The target was the copper/zinc superoxide dismutase of Marseillevirus LCMAC202.

Target sequence: MQNCQEQIKYYLIYSTMSLDNGLSCVMKCDEGYSHVIVHITYTPTTPGVTFYVKGHKLPSGKKGFHVHQTGNLQDGCTTLGPHYNPTRVTHGGLNEPNAHRGDLGNIIVDKSGNCEMKIYSRYLTLSELLGRSLVIHTNQDDLGRGGNPESLKTGNSGSRMCCGVIGYA

Starting minibinder: MTKSELFNKLEKEADELLEKKKPKSEEEAQKIFPKFIPDFLKKNGFKDISFAYDFFGYKKEDYLVVLQNIFQEAYKLYKVKQKDKKQ

The two are predicted to dock like this:
């Protein structure tokens, strides 16, 4: 006879396994030798999530970094749709109340082509990210401050250099 | 001067200030920026933050988030530059 305590233990293990390890995104870049992995976890003791970005062999400088609406890779990064924007606002910087929910500011790649940084997003949850995508752009994101219409749409971030689907870690 | 040009100047001067002050931690960096912004605005012809609020087009509550983002990005860039110098 199966007892209730064993069923509860089994259910708890499965429930915690689905998000306990957080989420992961392995990115494919235009230059096949570039490597980017992003891990995403709930931030301890505060609302929101933290993105742990580790990249290698990338062009140096600031690069726009965003959550895009879908995980549809049928035509590479093109089919991932626009920045994740459930509140229907304009483009902005990280954690700005009136920016796209998917606006994560810039990653910073050093002269050796490496990026290792944490990005804290106050408003995102793990559940809303699952199955969406991450994109690293060719250009610096101007954070909505560029003074032209494109700044309020994409931050003038340019082409989608690396992208990947967000899944269970 | 346009809004975009003023932001570019602000970011450039924040980067230069960090290179000058060389904070050893994020905590030290956070102590630098509260005086920097008012001094920058006064130097560029703003009487106070409320005048800059109108110029930048941010609501008062959003302005503090924008300032924090500027501080965070400037400090992250400073850390990368220090790492590059050791290589």
């Amino acid at each position: 006879m199966q007892n209730c305590q064993e069923q509860i233990k089994y259910y708890l293990i499965y429930s915690t396994m689905s998000l306990d390890n957080g989420l992961s995104c392995v990115m494919k870049c235009d230059e096949g030798y570039s490597h980017v992995i992003v891990h995403i976890t709930y931030t301890p003791t505060t609302p929101g999530v933290t993105f742990y970005v580790k990249g290698h062999k990338l062009p140096s400088g600031k690069k726009g970094f965003h959550v895009h609406q879908t995980g549809n890779l049928q035509d590479g990064c093109t089919t991932l749709g626009p920045h994740y924007n459930p509140t229907r606002v304009t483009h902005g910087g990280l954690n700005e109340p009136n920016a796209h929910r998917g606006d994560l500011g810039n990653i910073i790649v050093d002269k050796s082509g490496n990026c290792e940084m944490k990005i804290y997003s106050r408003y995102l949850t793990l559940s809303e990210l699952l199955g969406r995508s991450l994109v690293i752009h060719t250009n610096q994101d101007d954070l909505g401050r560029g003074g032209n219409p494109e700044s309020l749409k994409t931050g003038n971030s340019g082409s989608r250099m690396c992208c990947g689907v967000i899944g269970y870690a | 001067m346009t809004k975009s040009e003023l932001f570019n100047k602000l970011e450039k001067e924040a980067d230069e200030l960090l290179e000058k002050k060389k904070p050893k931690s994020e905590e030290e960096a956070q102590k630098i920026f509260p005086k920097f912004i008012p001094d920058f605005l006064k130097k560029n012809g703003f009487k106070d933050i409320s005048f800059a609020y109108d110029f930048f087009g941010y609501k008062k509550e959003d302005y503090l988030v924008v300032l924090q983002n500027i501080f965070q990005e400037a400090y992250k860039l400073y850390k990368v530059k220090q790492k590059d110098k050791k290589q």

All structures and binding outcomes described here came from computational prediction, not from measurement.

## Candidate 1

The Asp62Gly/Val65Ala variant was predicted to bind less strongly than the starting design, which remained the baseline. On the binder's fourth helix, Asp62 had touched the target's Pro97 and hydrogen-bonded to Asn98, while Val65 lay against Glu96 and Pro97. The variant had no reliable placement, perhaps because trimming both side chains left little to hold that loop.

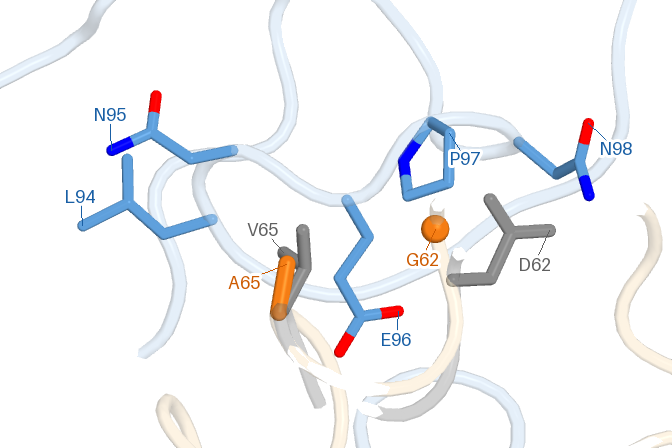
Asp62Gly/Val65Ala near the target's Glu96, Pro97 and Asn98, with old side chains gray, new ones orange and target residues blue. Each close-up shows one of several predicted models, with close polar atoms joined by dashes; the text follows the consensus of the predictions, so the two can differ.

## Candidate 2

After Asn69Tyr/Asp84Arg, the binder was expected to bind far more loosely. Both positions were on helix 4, where Asn69 had hydrogen-bonded to the backbone of the target's Leu94, and Asp84 to that of Lys111. Larger side chains may have crowded these sites, but no dependable pose emerged, and neither substitution could be blamed individually.

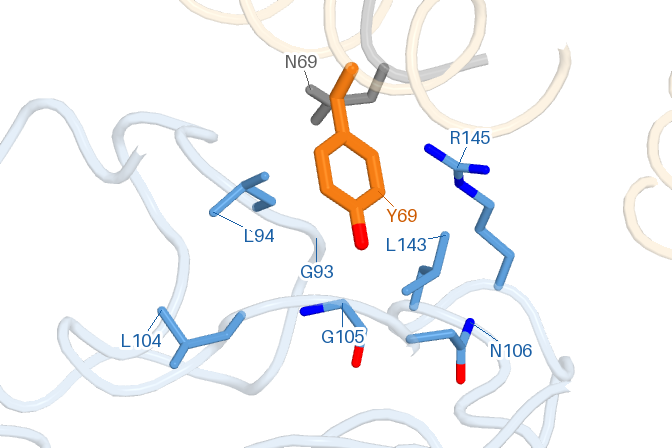
Asn69Tyr, overlaid on the earlier pose, near the target's Leu94 and Asn106.

## Candidate 3

The predicted affinity with Asp84His trailed the baseline's by a wide margin. Asp84 sat close to the target's Asp110, so removing its negative charge might have seemed helpful. However, it also rested against Lys111 and bonded to its backbone, and with histidine the complex could not be modelled with confidence.

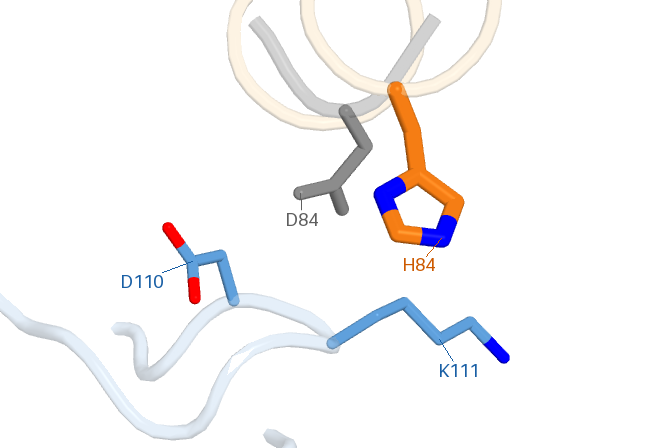
Asp84His beside the target's Asp110 and Lys111.

## Candidate 4

With Ser4Trp, predicted binding went down sharply. Ser4, on the binder's first helix, had hydrogen-bonded to the backbone of the target's Arg145. The variant found no convincing position, plausibly because a bulky indole could not fit where serine had approached the main chain so closely.

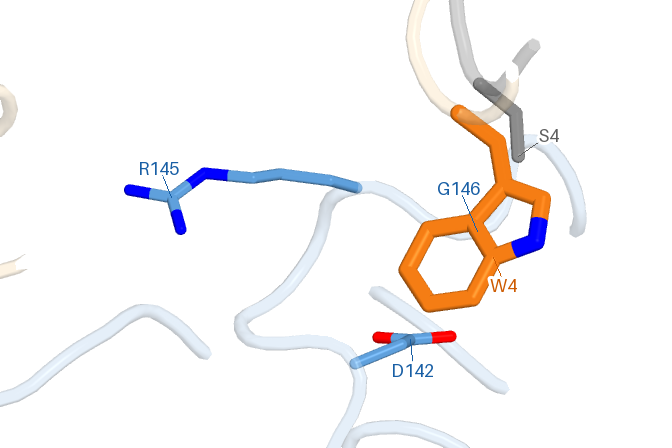
Ser4Trp near the target's Asp142, Arg145 and Gly146.

## Candidate 5

Phe7Arg/Asp84Asn yielded a binder predicted to grip the target much less firmly than the baseline, with no trustworthy pose. Phe7, on helix 1, had lain against the target's Arg145, so arginine there may have repelled its partner. Asp84's hold on the target's Lys111 was altered too, leaving the cause ambiguous.

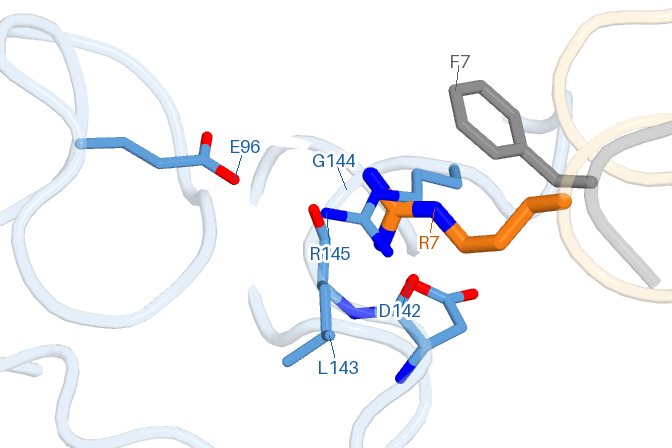
Phe7Arg, overlaid on the earlier pose, near the target's Leu143 and Arg145.

## Candidate 6

Next to the baseline, the Val80Tyr variant was predicted to bind far worse. The binder's Val80 had fitted against Ile108 and Asp110 on a target strand. The variant's placement was uncertain, which suggested that this spot suited a compact hydrophobic group better than a long aromatic one.

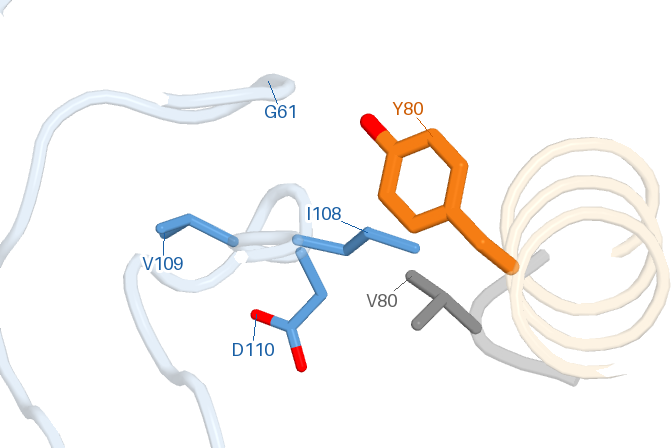
Val80Tyr beside the target's Ile108, Val109 and Asp110.

## Candidate 7

The Val65His variant was predicted to bind much more strongly, and it became the baseline. Valine had touched the target's Glu96 and Pro97, whereas histidine lay against Arg122 and hydrogen-bonded to it. An imidazole can offer both a flat face and a hydrogen-bond acceptor, which may explain its fit with arginine.

The whole pose shifted as well. The binder's Ser4 now rested on the target's Arg145, Asn8 hydrogen-bonded to that arginine, and Tyr58 met Pro97. Meanwhile, the binder's Phe7 lost Arg145, and Asp62 lost its bond to Asn98. The gain may therefore have reflected the new seating as well as the histidine's own contacts.

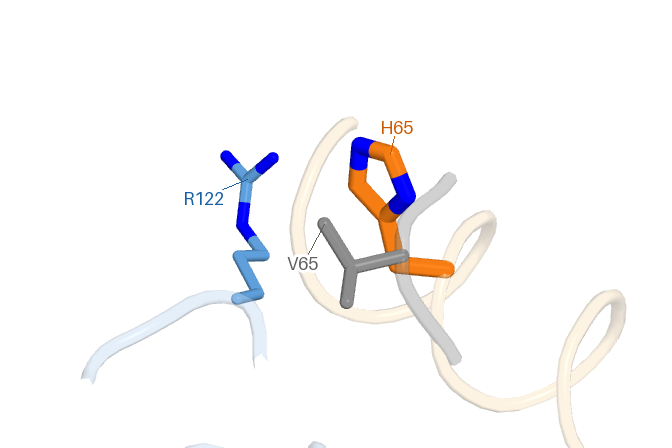
Val65His beside the target's Arg122, with the old binder overlaid on the new pose.

## Candidate 8

After Glu11Lys/His65Asn, the binder was expected to bind far more loosely, and its pose became unreliable. Glu11, on helix 1, had formed salt bridges with the target's Lys62 and Arg145, so lysine put a positive charge among positive partners. Asparagine also removed the ring that had met the target's Arg122. Either change could have done the damage.

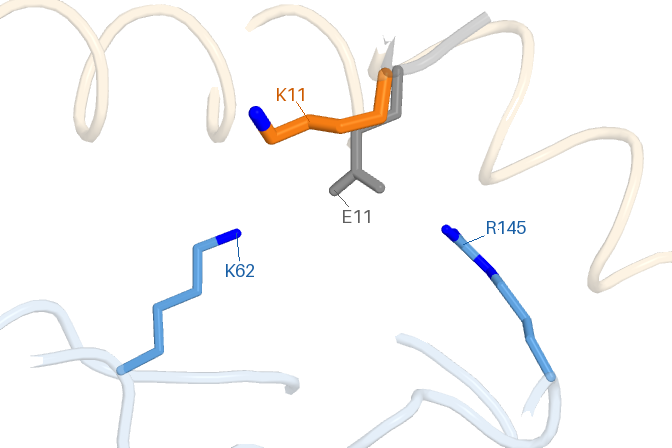
Glu11Lys, overlaid on the earlier pose, near the target's Lys62 and Arg145.

## Candidate 9

The computed affinity of Glu11Gly/Leu77Ile fell well short of the baseline's, and no credible complex emerged. Glycine removed the binder's acidic partner for the target's Lys62 and Arg145, and it also tends to destabilize helices. Leu77, on helix 4, had nestled against the target's Lys62 and Ile108, where isoleucine's different branching may have fitted poorly. The two effects could not be separated.

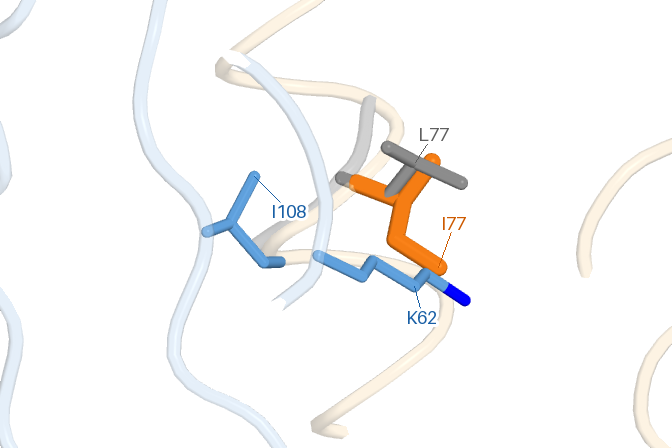
Leu77Ile, overlaid on the earlier pose, near the target's Lys62 and Ile108.

## Candidate 10

With Asn8Tyr, predicted binding dropped steeply. Asn8 had hydrogen-bonded to the target's Arg145 from helix 1, and the variant could not be placed reliably. Tyrosine presumably was too large to stand in for the short amide.

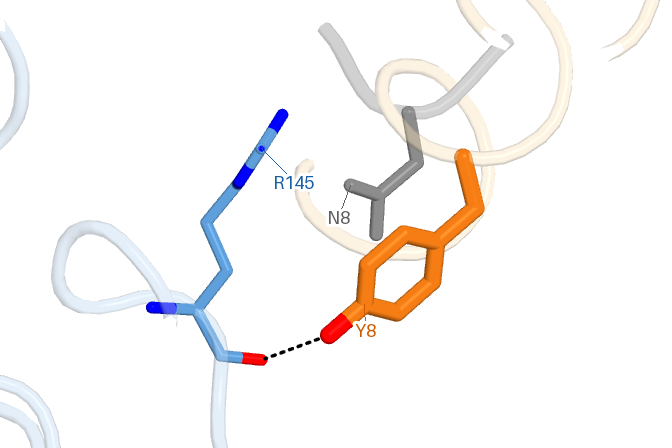
Asn8Tyr beside the target's Arg145.

## Candidate 11

Asp84Asn, this time alone, yielded a binder expected to grip less firmly than the baseline. Asparagine kept the packing and backbone hydrogen bond with the target's Lys111 and removed the like-charge pairing with Asp110, while the binder's Lys83 gained packing against Asp110. These contacts did not explain the loss.

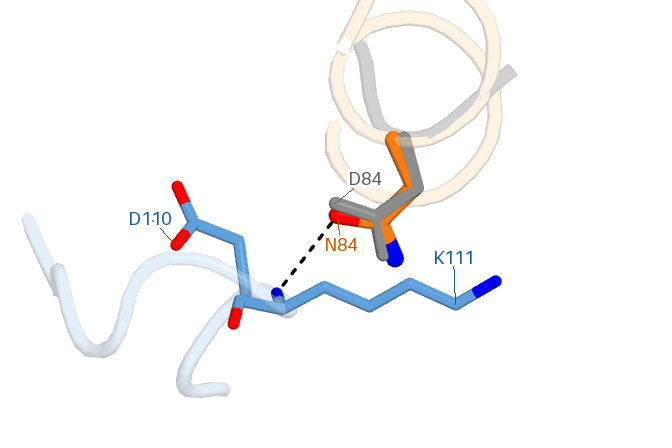
Asp84Asn beside the target's Asp110 and Lys111.

## Candidate 12

Next to the baseline, Asn69Val/Val80Ser was predicted to bind far worse, with no settled pose. In the baseline, the binder's Asn69 lay against the target's Leu94, and Val80 against Ile108 and Asp110. Serine may have given up useful hydrophobic contact, and a branched valine may have sat awkwardly at 69, but neither was tested alone.

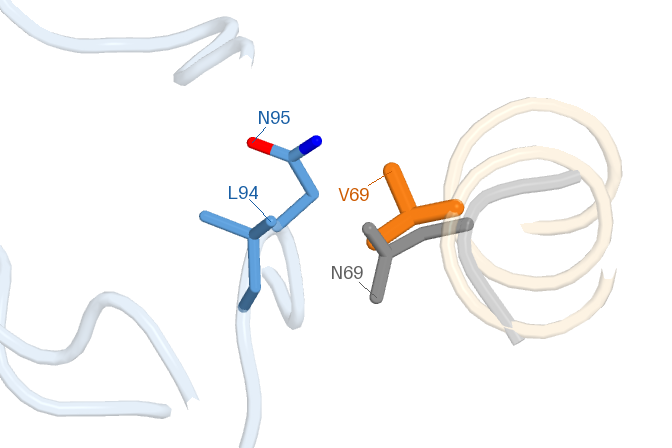
Asn69Val, overlaid on the earlier pose, near the target's Leu94 and Asn95.

## Candidate 13

The Lys76Gln variant was predicted to bind more strongly and was carried forward. On helix 4, lysine had touched the target's Met117 and hydrogen-bonded to the backbone of Lys118. Glutamine kept Met117, added Ile108 and bonded to the backbone of Glu116 instead, while the binder's Phe7 regained the target's Arg145. A shorter, neutral amide seemed to suit this partly hydrophobic strand surface.

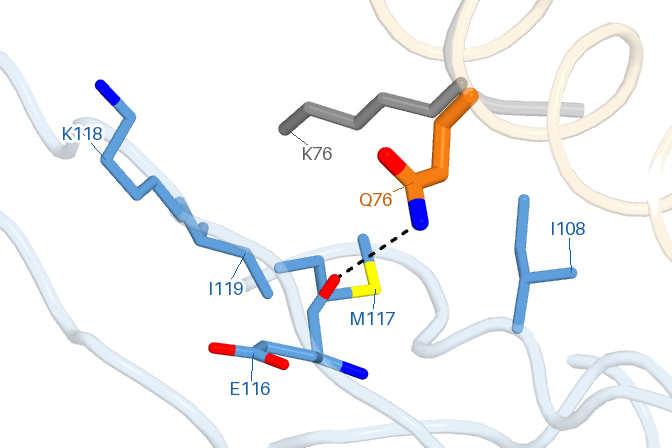
Lys76Gln among the target's Ile108, Glu116, Met117 and Lys118.

## Candidate 14

After Glu61Asp, the binder was expected to bind about as before, so the baseline stayed. Either acid at this helix 4 position only grazed the target's Arg122. A salt bridge appeared between the binder's Lys3 and the target's Glu96, without evident benefit.

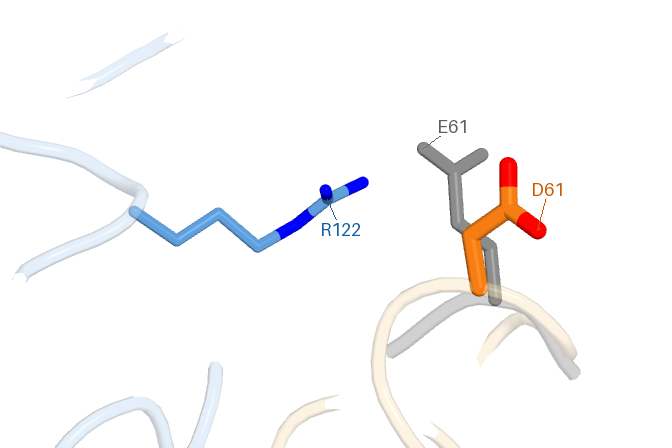
Glu61Asp near the target's Arg122.

## Candidate 15

The predicted affinity of Ser4Ala/Asn69Ala exceeded that of the baseline, and both substitutions were kept. The binder's residue 4 still rested on the target's Arg145, and residue 69 on Leu94. Alanine may have supplied that packing without burying a polar group, and it favors helices, but the unchanged contacts could not show which substitution mattered.

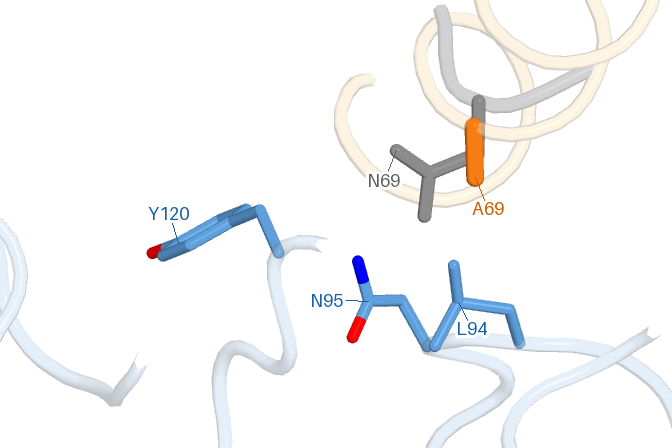
Asn69Ala near the target's Leu94, Asn95 and Tyr120.

## Candidate 16

With Lys86Ala, predicted binding stayed roughly level, and the substitution was not kept. Neither side chain, at the end of helix 4, made lasting contact with the target, which fitted the lack of effect.

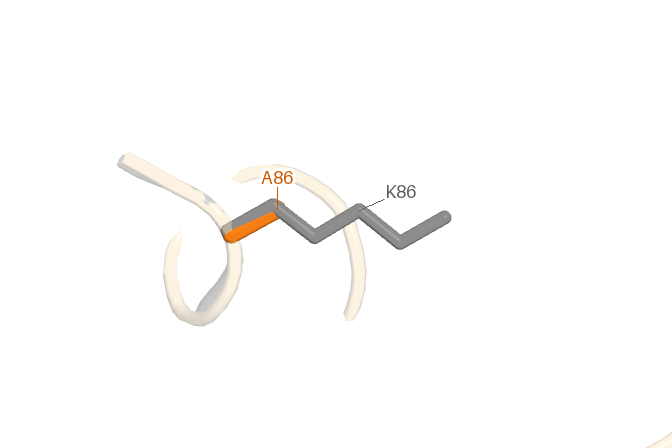
Lys86Ala, with no target residue close enough to be drawn.

## Candidate 17

Ala4Leu/Ile70Lys yielded a binder predicted to grip far less firmly than the baseline. Leucine only brushed the target's Arg145, against which alanine had packed. On helix 4, residue 70 swapped a glancing contact with Arg145 for one with Leu143.

The binder's Asn8 and Glu11 also lost their bonds to the target's Arg145, and Glu26 lost a salt bridge to Lys118. Extra bulk at 4 or positive charge at 70 could have disturbed the arrangement around that arginine.

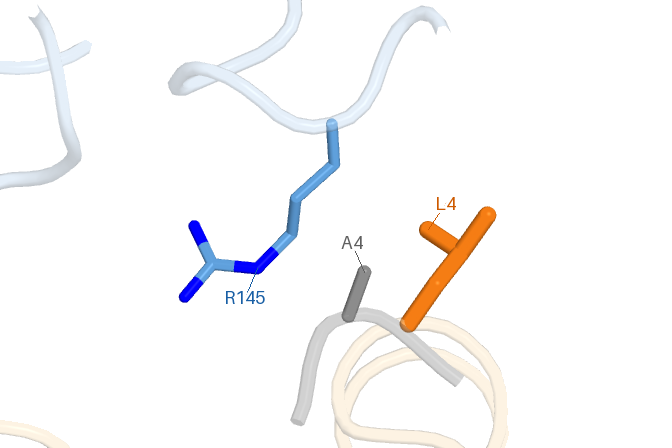
Ala4Leu beside the target's Arg145.

## Candidate 18

Next to the baseline, Lys35Glu/Tyr63Phe was predicted to bind better, and both substitutions were retained. Neither position, on helices 2 and 4 respectively, touched the target consistently before or after. The binder's Lys3 gained a salt bridge to the target's Glu96, but the same bridge had brought no clear benefit in candidate 14. An indirect effect on the binder's fold or charge was possible, though the contacts left the gain unexplained.

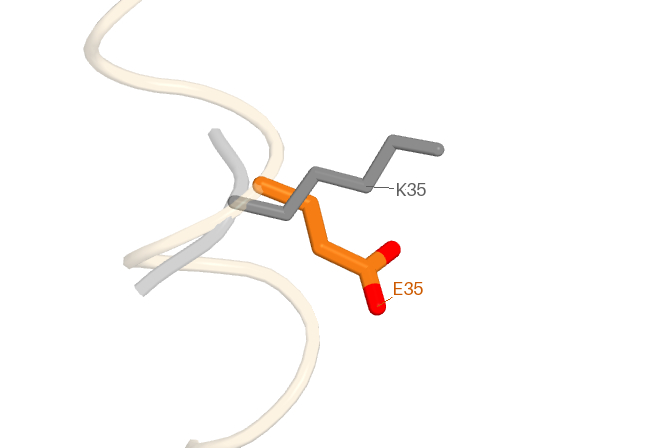
Lys35Glu, with no target residue close enough to be drawn.

## The resulting design

The best design carried Ser4Ala/Lys35Glu/Tyr63Phe/Val65His/Asn69Ala/Lys76Gln. It had a confidently modelled interface and was predicted to bind far better than the starting minibinder.

Final sequence: MTKAELFNKLEKEADELLEKKKPKSEEEAQKIFPEFIPDFLKKNGFKDISFAYDFFGYKKEDFLHVLQAIFQEAYQLYKVKQKDKKQ

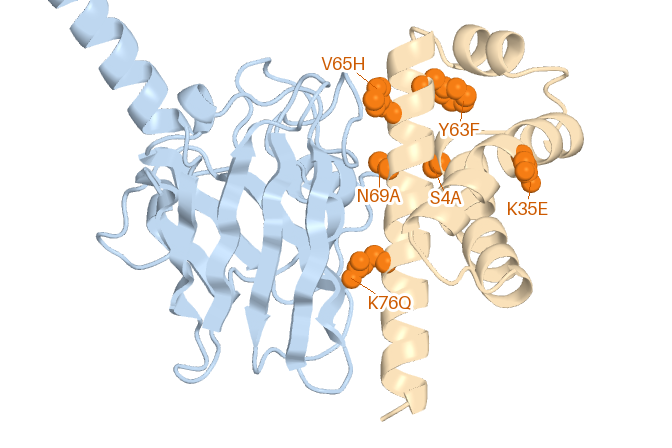
The final complex, with the target pale blue, the binder pale orange and side chains that differ from the start shown as orange spheres.

## What the target wanted

On the binder's first helix, the predictions favored a close fit around the target's Arg145: a small residue at 4, a phenyl ring at 7, a short amide at 8, and an acid at 11 that also reached the target's Lys62.

Along helix 4, they favored histidine at 65 against the target's Arg122, the largest gain, and glutamine at 76 against Ile108, Met117 and the Glu116 backbone. The best design also had alanine at 69 on the target's Leu94, with leucine at 77 and valine at 80 covering Ile108. Its Asp62, Glu73 and Lys83 paired with the target's Arg122, Lys62 and Asp110 respectively, though none was varied alone.

The predictions argued against bulky aromatics at binder positions 4, 8 and 80, and against replacing Asp84 despite its acidic neighbor on the target. Positive charge near the target's Arg145 also looked unfavorable, although that evidence came only from paired substitutions.